Designing a minibinder against a NUDIX domain protein

The binder covers a surface of an Actinomycetes NUDIX domain-containing protein made of strands rich in tryptophan, histidine and arginine, together with the loops around them. Every structure and every effect on binding described here is predicted by computation, not measured.

The target sequence is: MPHTSPTDGWTTCDLGHRHWGLVGAAGLLVHRPGPAGPEALLQHRVEWSHHGGTWGTPGGALHEGESATEGALREAGEELGLLPGQLTLGELSVDDHGGWSYSTVLATPVDELDPARLVLDRESTEVAWVSLADPGVELHPGLAAALPTLLGLVG

The starting binder, 68 residues long, is: SVEERLREVFSEEQMADVARLPLRMREVFEEEVLELMEEYRSPEQRAALRAKAAALLELYKGIEYPNF

A model of the two together, with the target as the first chain:
Amino acid sequence: MPHTSPTDGWTTCDLGHRHWGLVGAAGLLVHRPGPAGPEALLQHRVEWSHHGGTWGTPGGALHEGESATEGALREAGEELGLLPGQLTLGELSVDDHGGWSYSTVLATPVDELDPARLVLDRESTEVAWVSLADPGVELHPGLAAALPTLLGLVG
Amino acid sequence: SVEERLREVFSEEQMADVARLPLRMREVFEEEVLELMEEYRSPEQRAALRAKAAALLELYKGIEYPNF
Repeated sequence: MPHTSPTDGWTTCDLGHRHWGLVGAAGLLVHRPGPAGPEALLQHRVEWSHHGGTWGTPGGALHEGESATEGALREAGEELGLLPGQLTLGELSVDDHGGWSYSTVLATPVDELDPARLVLDRESTEVAWVSLADPGVELHPGLAAALPTLLGLVG
Repeated sequence: SVEERLREVFSEEQMADVARLPLRMREVFEEEVLELMEEYRSPEQRAALRAKAAALLELYKGIEYPNF
């Protein structure tokens, strides 16, 4: 059963847009070098969900008092079965809307990380290394919009 | 069931919109609708209930999601 928290809810940013997460949100972008440039560990969402059939990072609304890093790691553990010991944490990219923000936590694998060995939750059908420069698949709109910034950081 | 209760106030088209909400949002949305139904229980409040439920659905459809 999904666990809702008191911070599961929506808020309006200073620009008047509505965002999910009363205290902000965070996601984890695990990246590595690849033959065509940097690759990210992305998950394919089930087709019947919102933005179904697209690829994105694990993530979600932050809990009260939770740092962006703590939230991103928690969501990656829940959604992909990733353990913090498998990762070296890198930079944090903050998309600040005023009154609400989304943080992307960058990380690299400590050792080779095989997507086929990860244990996925029911909302994901597949996880894979996806080229960020030439993905070849449909990305979640938020990830696609952030891609130029993220490529500058991983690259 | 929650779905049967929601069909009391939503059309088939609206129920399809509910099904497209991300899971965490859908769960919170459903709780809010059930609370509206408890508050607006009388037959003469039925139109107001449907209007408020429809407005809430449109509000949720406009929320931007944190999952990148």

Each variant is made from the parent, the best design so far, and replaces it only by improving on it.

The first variant, R20F with Y65M, is predicted to destabilize the complex. In the parent, binder R20 forms a backbone hydrogen bond with target H50, and binder Y65 rests against the same histidine. The variant cannot be placed reliably on the target, so neither substitution can be singled out.

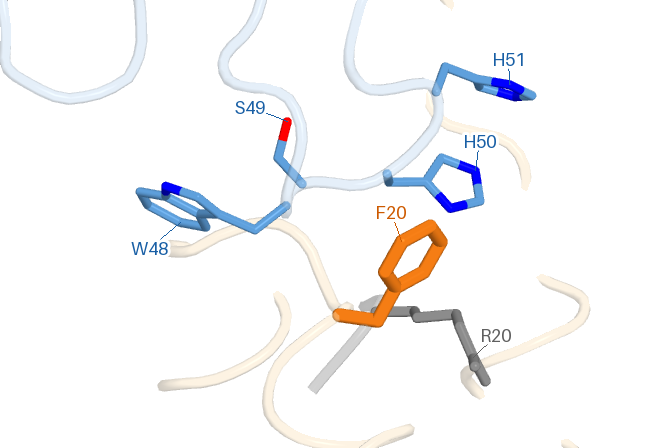
R20F beside target W48, S49, H50 and H51, with the old side chain gray, the new one orange and target residues blue. In every panel, a dashed line is a polar contact in that particular model; the text follows the consensus of the predictions, so the two can differ.

L23R with G62D is predicted to stabilize the complex. Arginine largely gives up the leucine's packing against target P2 and E123, but the aspartate forms a salt bridge with target R18, which glycine only grazed. That charge pair is a plausible source of the gain, though it is not tested alone. Both substitutions are carried forward.

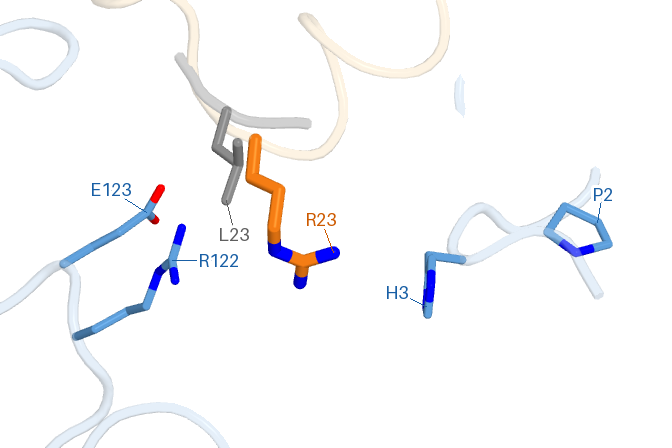
L23R with target P2, H3, R122 and E123.

For Y60V with N67L, the prediction is strong destabilization. The parent's Y60 lies against target W10 and W20, while its N67 hydrogen bonds to target R45 and H140. No dependable pose emerges. Valine may be too short to cover the tryptophans, or leucine may suit the polar site poorly.

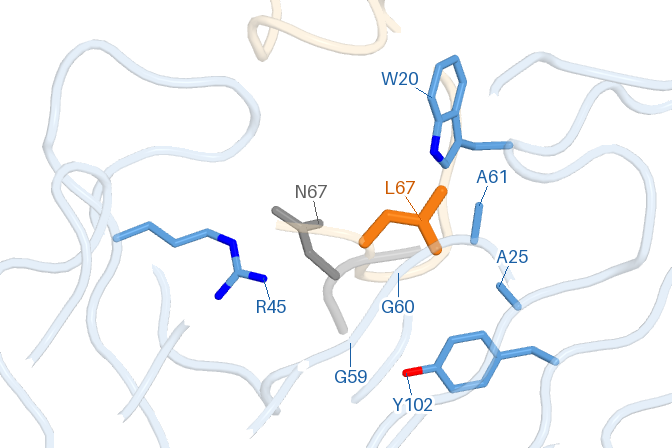
N67L among target residues including R45, G59 and Y102.

R24Q leaves predicted stability about the same. The arginine pairs with target E78 but also lies near the like charge of target R74. Glutamine only brushes the surface, so losing an attraction and a repulsion together may even out. The parent keeps R24.

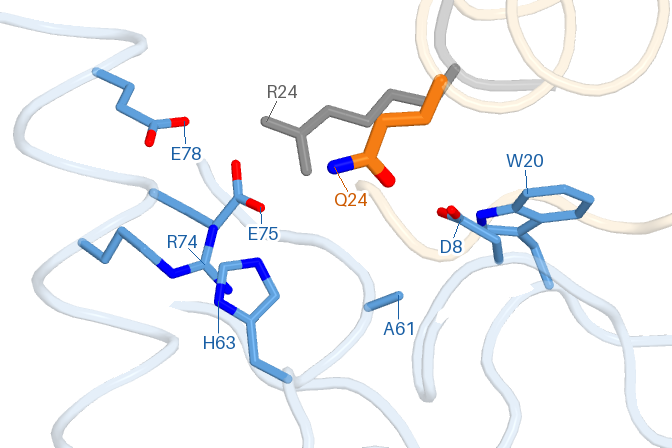
R24Q near target W20, R74, E75 and E78.

F68Q, at the binder's C terminus, is predicted to make little difference. Glutamine keeps the backbone hydrogen bond to target T57 and the packing against Y102 and G142, exchanging L143 for H140. An aromatic ring seems dispensable here, but with no gain, F68 stays.

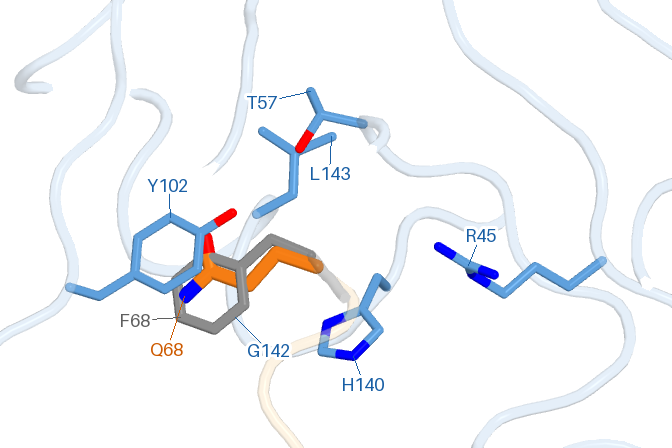
F68Q with target T57, Y102, H140, G142 and L143.

With E64N, the modelled complex is about as stable as before. This position in the binder's terminal loop bonds backbone to backbone with target R18 and W20, which either residue can do. Asparagine's added contacts with target R18 and H19 bring no clear benefit.

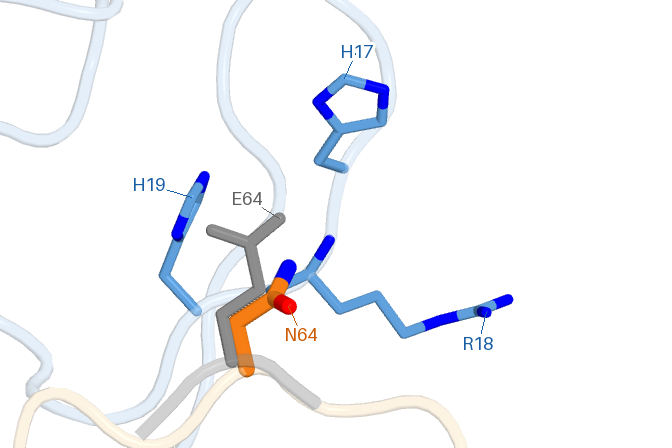
E64N alongside target H17, R18 and H19.

M25Y is predicted to destabilize the complex severely. The methionine, in the binder's third helix, packs against target W20, and the variant finds no convincing binding mode. A flexible side chain may fit against this tryptophan where a bulky, rigid ring cannot.

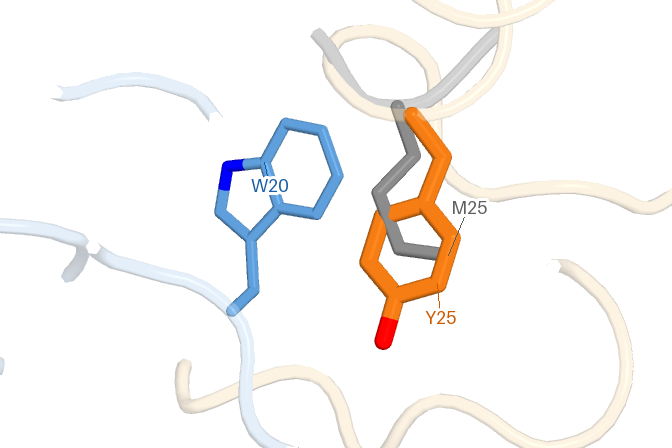
M25Y next to target W20.

Combining D62Y and N67W brings a large predicted loss of stability. Tyrosine gives up the salt bridge to target R18. Tryptophan trades hydrogen bonds with target R45 and H140 for one with T57 and broad packing that includes L143, which binder F68 no longer reaches. Extra packing at one position does not guarantee a better interface.

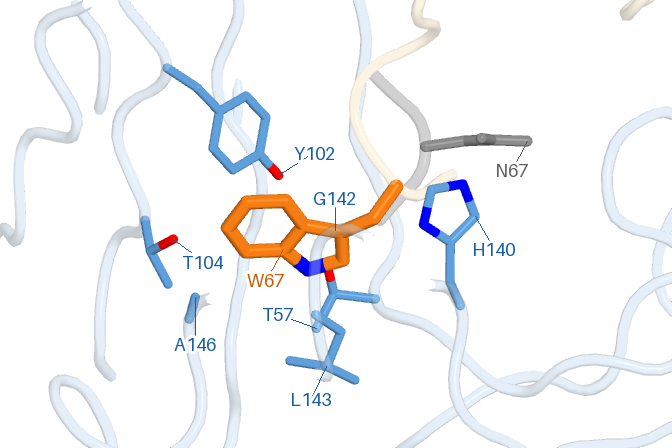
N67W with target T57, Y102, H140, G142 and L143.

E64R is predicted to stabilize the complex and enters the parent. The backbone bonds to target R18 and W20 persist, while the arginine now lies against target H17 and hydrogen bonds to it. Its long side chain probably helps by making a contact that neither the parent's glutamate nor asparagine provides.

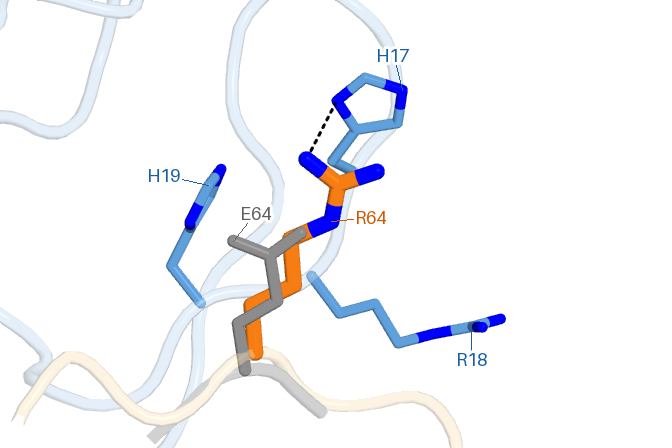
E64R beside target H17, R18 and H19.

Together, R23Y and I63Q are predicted to destabilize the complex greatly. Binder I63 nestles among target W10, R18, H19 and W20, whereas glutamine retains only W10. The tyrosine finds contacts with target P2, R122 and E123, but the binder shifts and loses bonds to target H50 and H17. Loss of a hydrophobic anchor is a likely explanation, although the tyrosine may contribute.

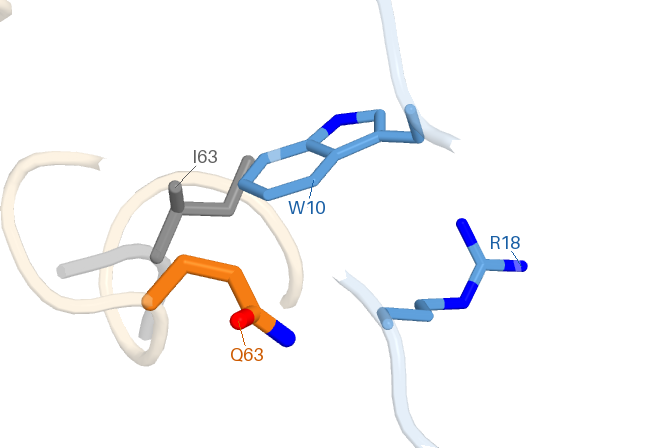
I63Q near target W10 and R18, with the old binder laid onto the new pose.

The pair Y65E and N67S is predicted to stabilize the complex, and both are kept. Glutamate preserves the tyrosine's contact with target H50, hydrogen bonds to H140 and adds a salt bridge to R45. Serine hydrogen bonds to target R45 and sits against G59, where this parent's asparagine makes only glancing contacts. An acid and a small polar residue appear to complement this basic patch, though their shares cannot be separated.

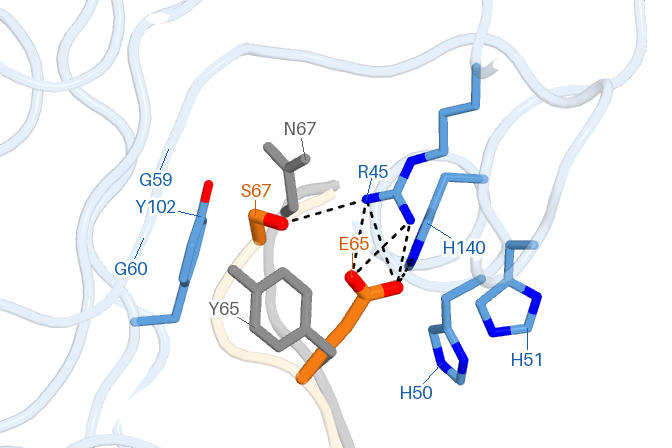
Y65E and N67S with target R45, H50, G59 and H140.

R23L with R64E, restoring two starting residues, lowers predicted stability. Leucine only skims target E123, against which the arginine packs, and glutamate loses the hold on target H17. The result agrees with the earlier gain from E64R alone, so it says little about position 23.

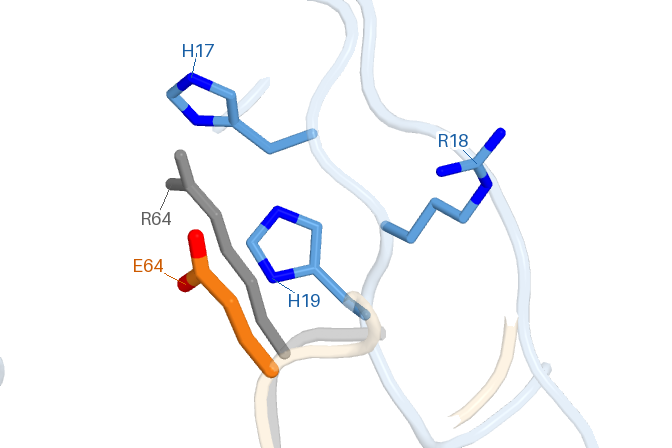
R64E with target H17, R18 and H19.

Pairing M25Q with E65D is predicted to be strongly destabilizing. Glutamine still meets target W20, but is more polar than methionine. Aspartate keeps the contact with target H50 while losing the salt bridge to R45 and the hydrogen bond to H140, presumably because it is one carbon shorter than glutamate. Either change could account for the loss.

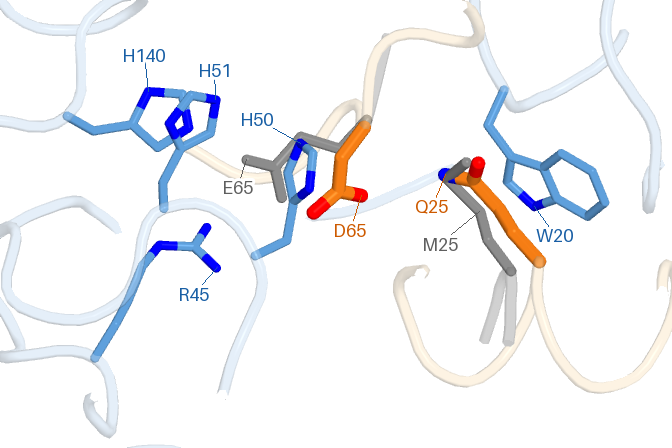
M25Q and E65D with target W20, R45, H50 and H140.

R24G has essentially no effect on predicted stability and is not kept. The arginine's salt bridge, to target D8 in this parent, disappears, while binder R23 gains one with target D121. As with glutamine earlier, the result suggests that this side chain contributes little overall.

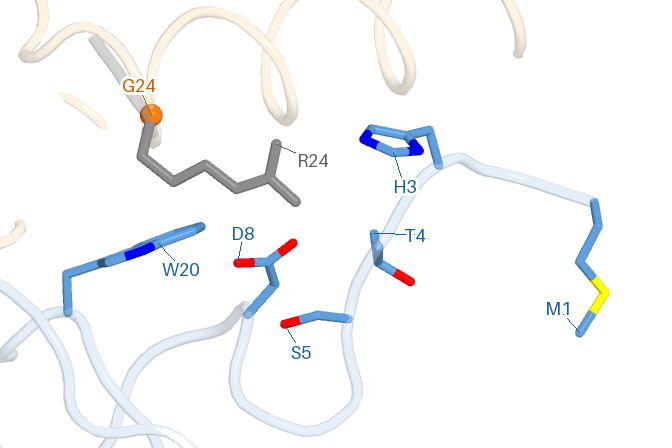
R24G near target T4, S5, D8 and W20.

R20Y, in the binder's second helix, is predicted to stabilize the complex and gives a new parent. Tyrosine retains the backbone hydrogen bond to target H50, packs against S49 and H50, and hydrogen bonds to the backbone of H51. A ring bearing a hydroxyl seems to suit this loop. Phenylalanine lacks that hydroxyl, but its earlier pairing with Y65M prevents a clean comparison.

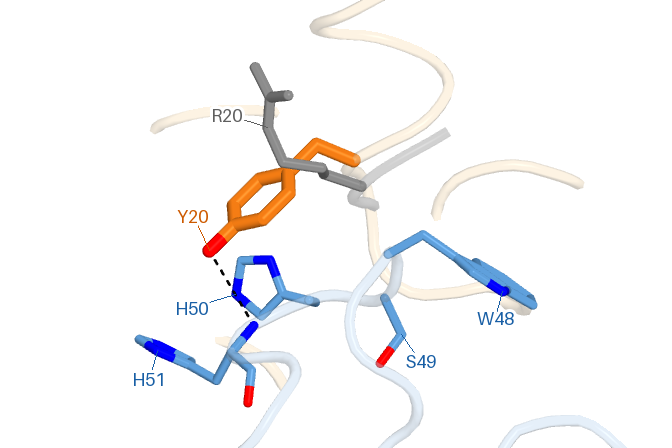
R20Y beside target W48, S49, H50 and H51.

A variant carrying V28A and R64E is predicted to destabilize the complex. Binder V28 touches target T4, D8 and W20, while alanine reaches only W20. Glutamate again forfeits the contact with target H17, so the cost of the smaller side chain at 28 remains uncertain.

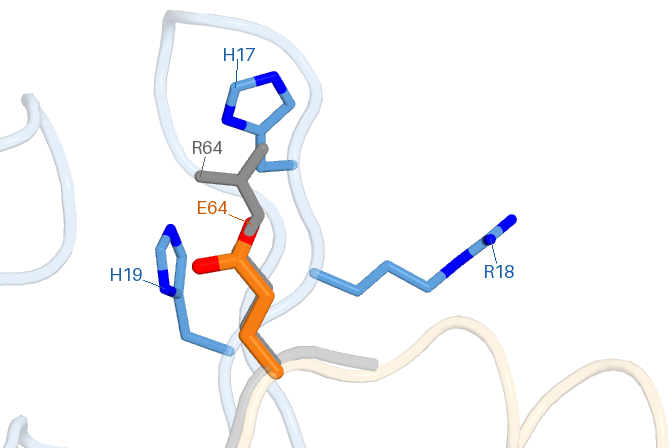
R64E alongside target H17, R18 and H19.

V28L alone causes a steep fall in predicted stability. Valine fits against target T4, D8 and W20, but with leucine the binder has no trustworthy placement. Both are hydrophobic, so crowding is a reasonable guess, though there are no contacts to confirm it.

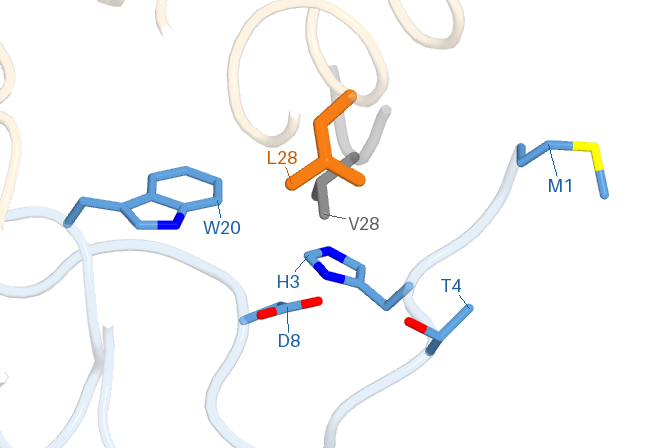
V28L with target H3, T4, D8 and W20.

R24K with I63K is predicted to destabilize the complex sharply, leaving the pose unresolved. In the parent, R24 pairs with target D8 and I63 packs into the patch around target W10 and W20. Because position 24 tolerates both glutamine and glycine, the likelier cause is the charge placed at 63.

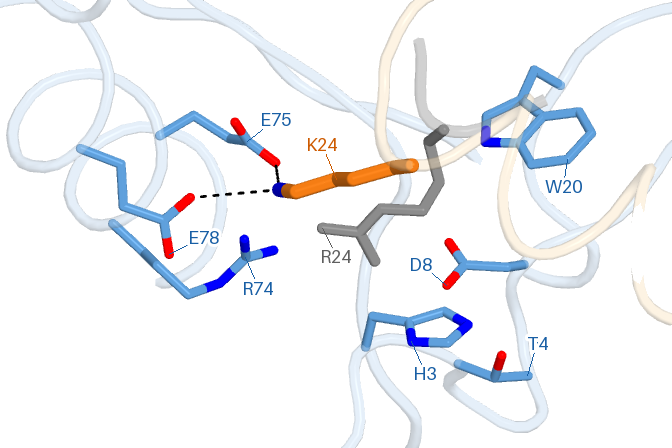
R24K near target D8, W20, R74, E75 and E78.

The best design carries R20Y, L23R, G62D, E64R, Y65E and N67S. Its interface is modelled with confidence, and its complex is predicted to be far more stable than the starting one.

Its sequence is: SVEERLREVFSEEQMADVAYLPRRMREVFEEEVLELMEEYRSPEQRAALRAKAAALLELYKDIREPSF

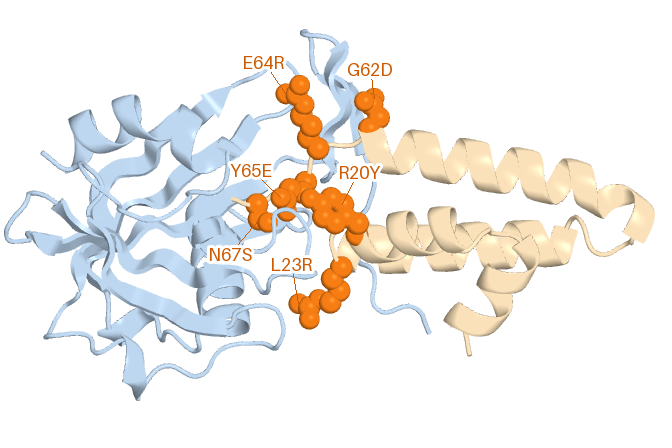
The whole final complex, with the target pale blue, the binder pale orange and side chains that differ from the start as orange spheres.

The predictions favor a binder that covers target W20 and its neighbors with closely fitted hydrophobic side chains: M25, V28, Y60 and I63. Around these, they favor tyrosine at 20 against the target's H50 loop and arginine at 64 against target H17, each supported by a single substitution. Paired substitutions point to aspartate at 62 facing target R18, and to glutamate at 65 and serine at 67 facing target R45. Binder positions 24 and 68 tolerate the replacements tried.

The predictions argue against extra bulk at binder positions 25 and 28. With less certainty, because these changes come in pairs, they also disfavor a polar or charged residue at 63, a smaller one at 60, a shorter acid at 65 and a large hydrophobic residue at 67.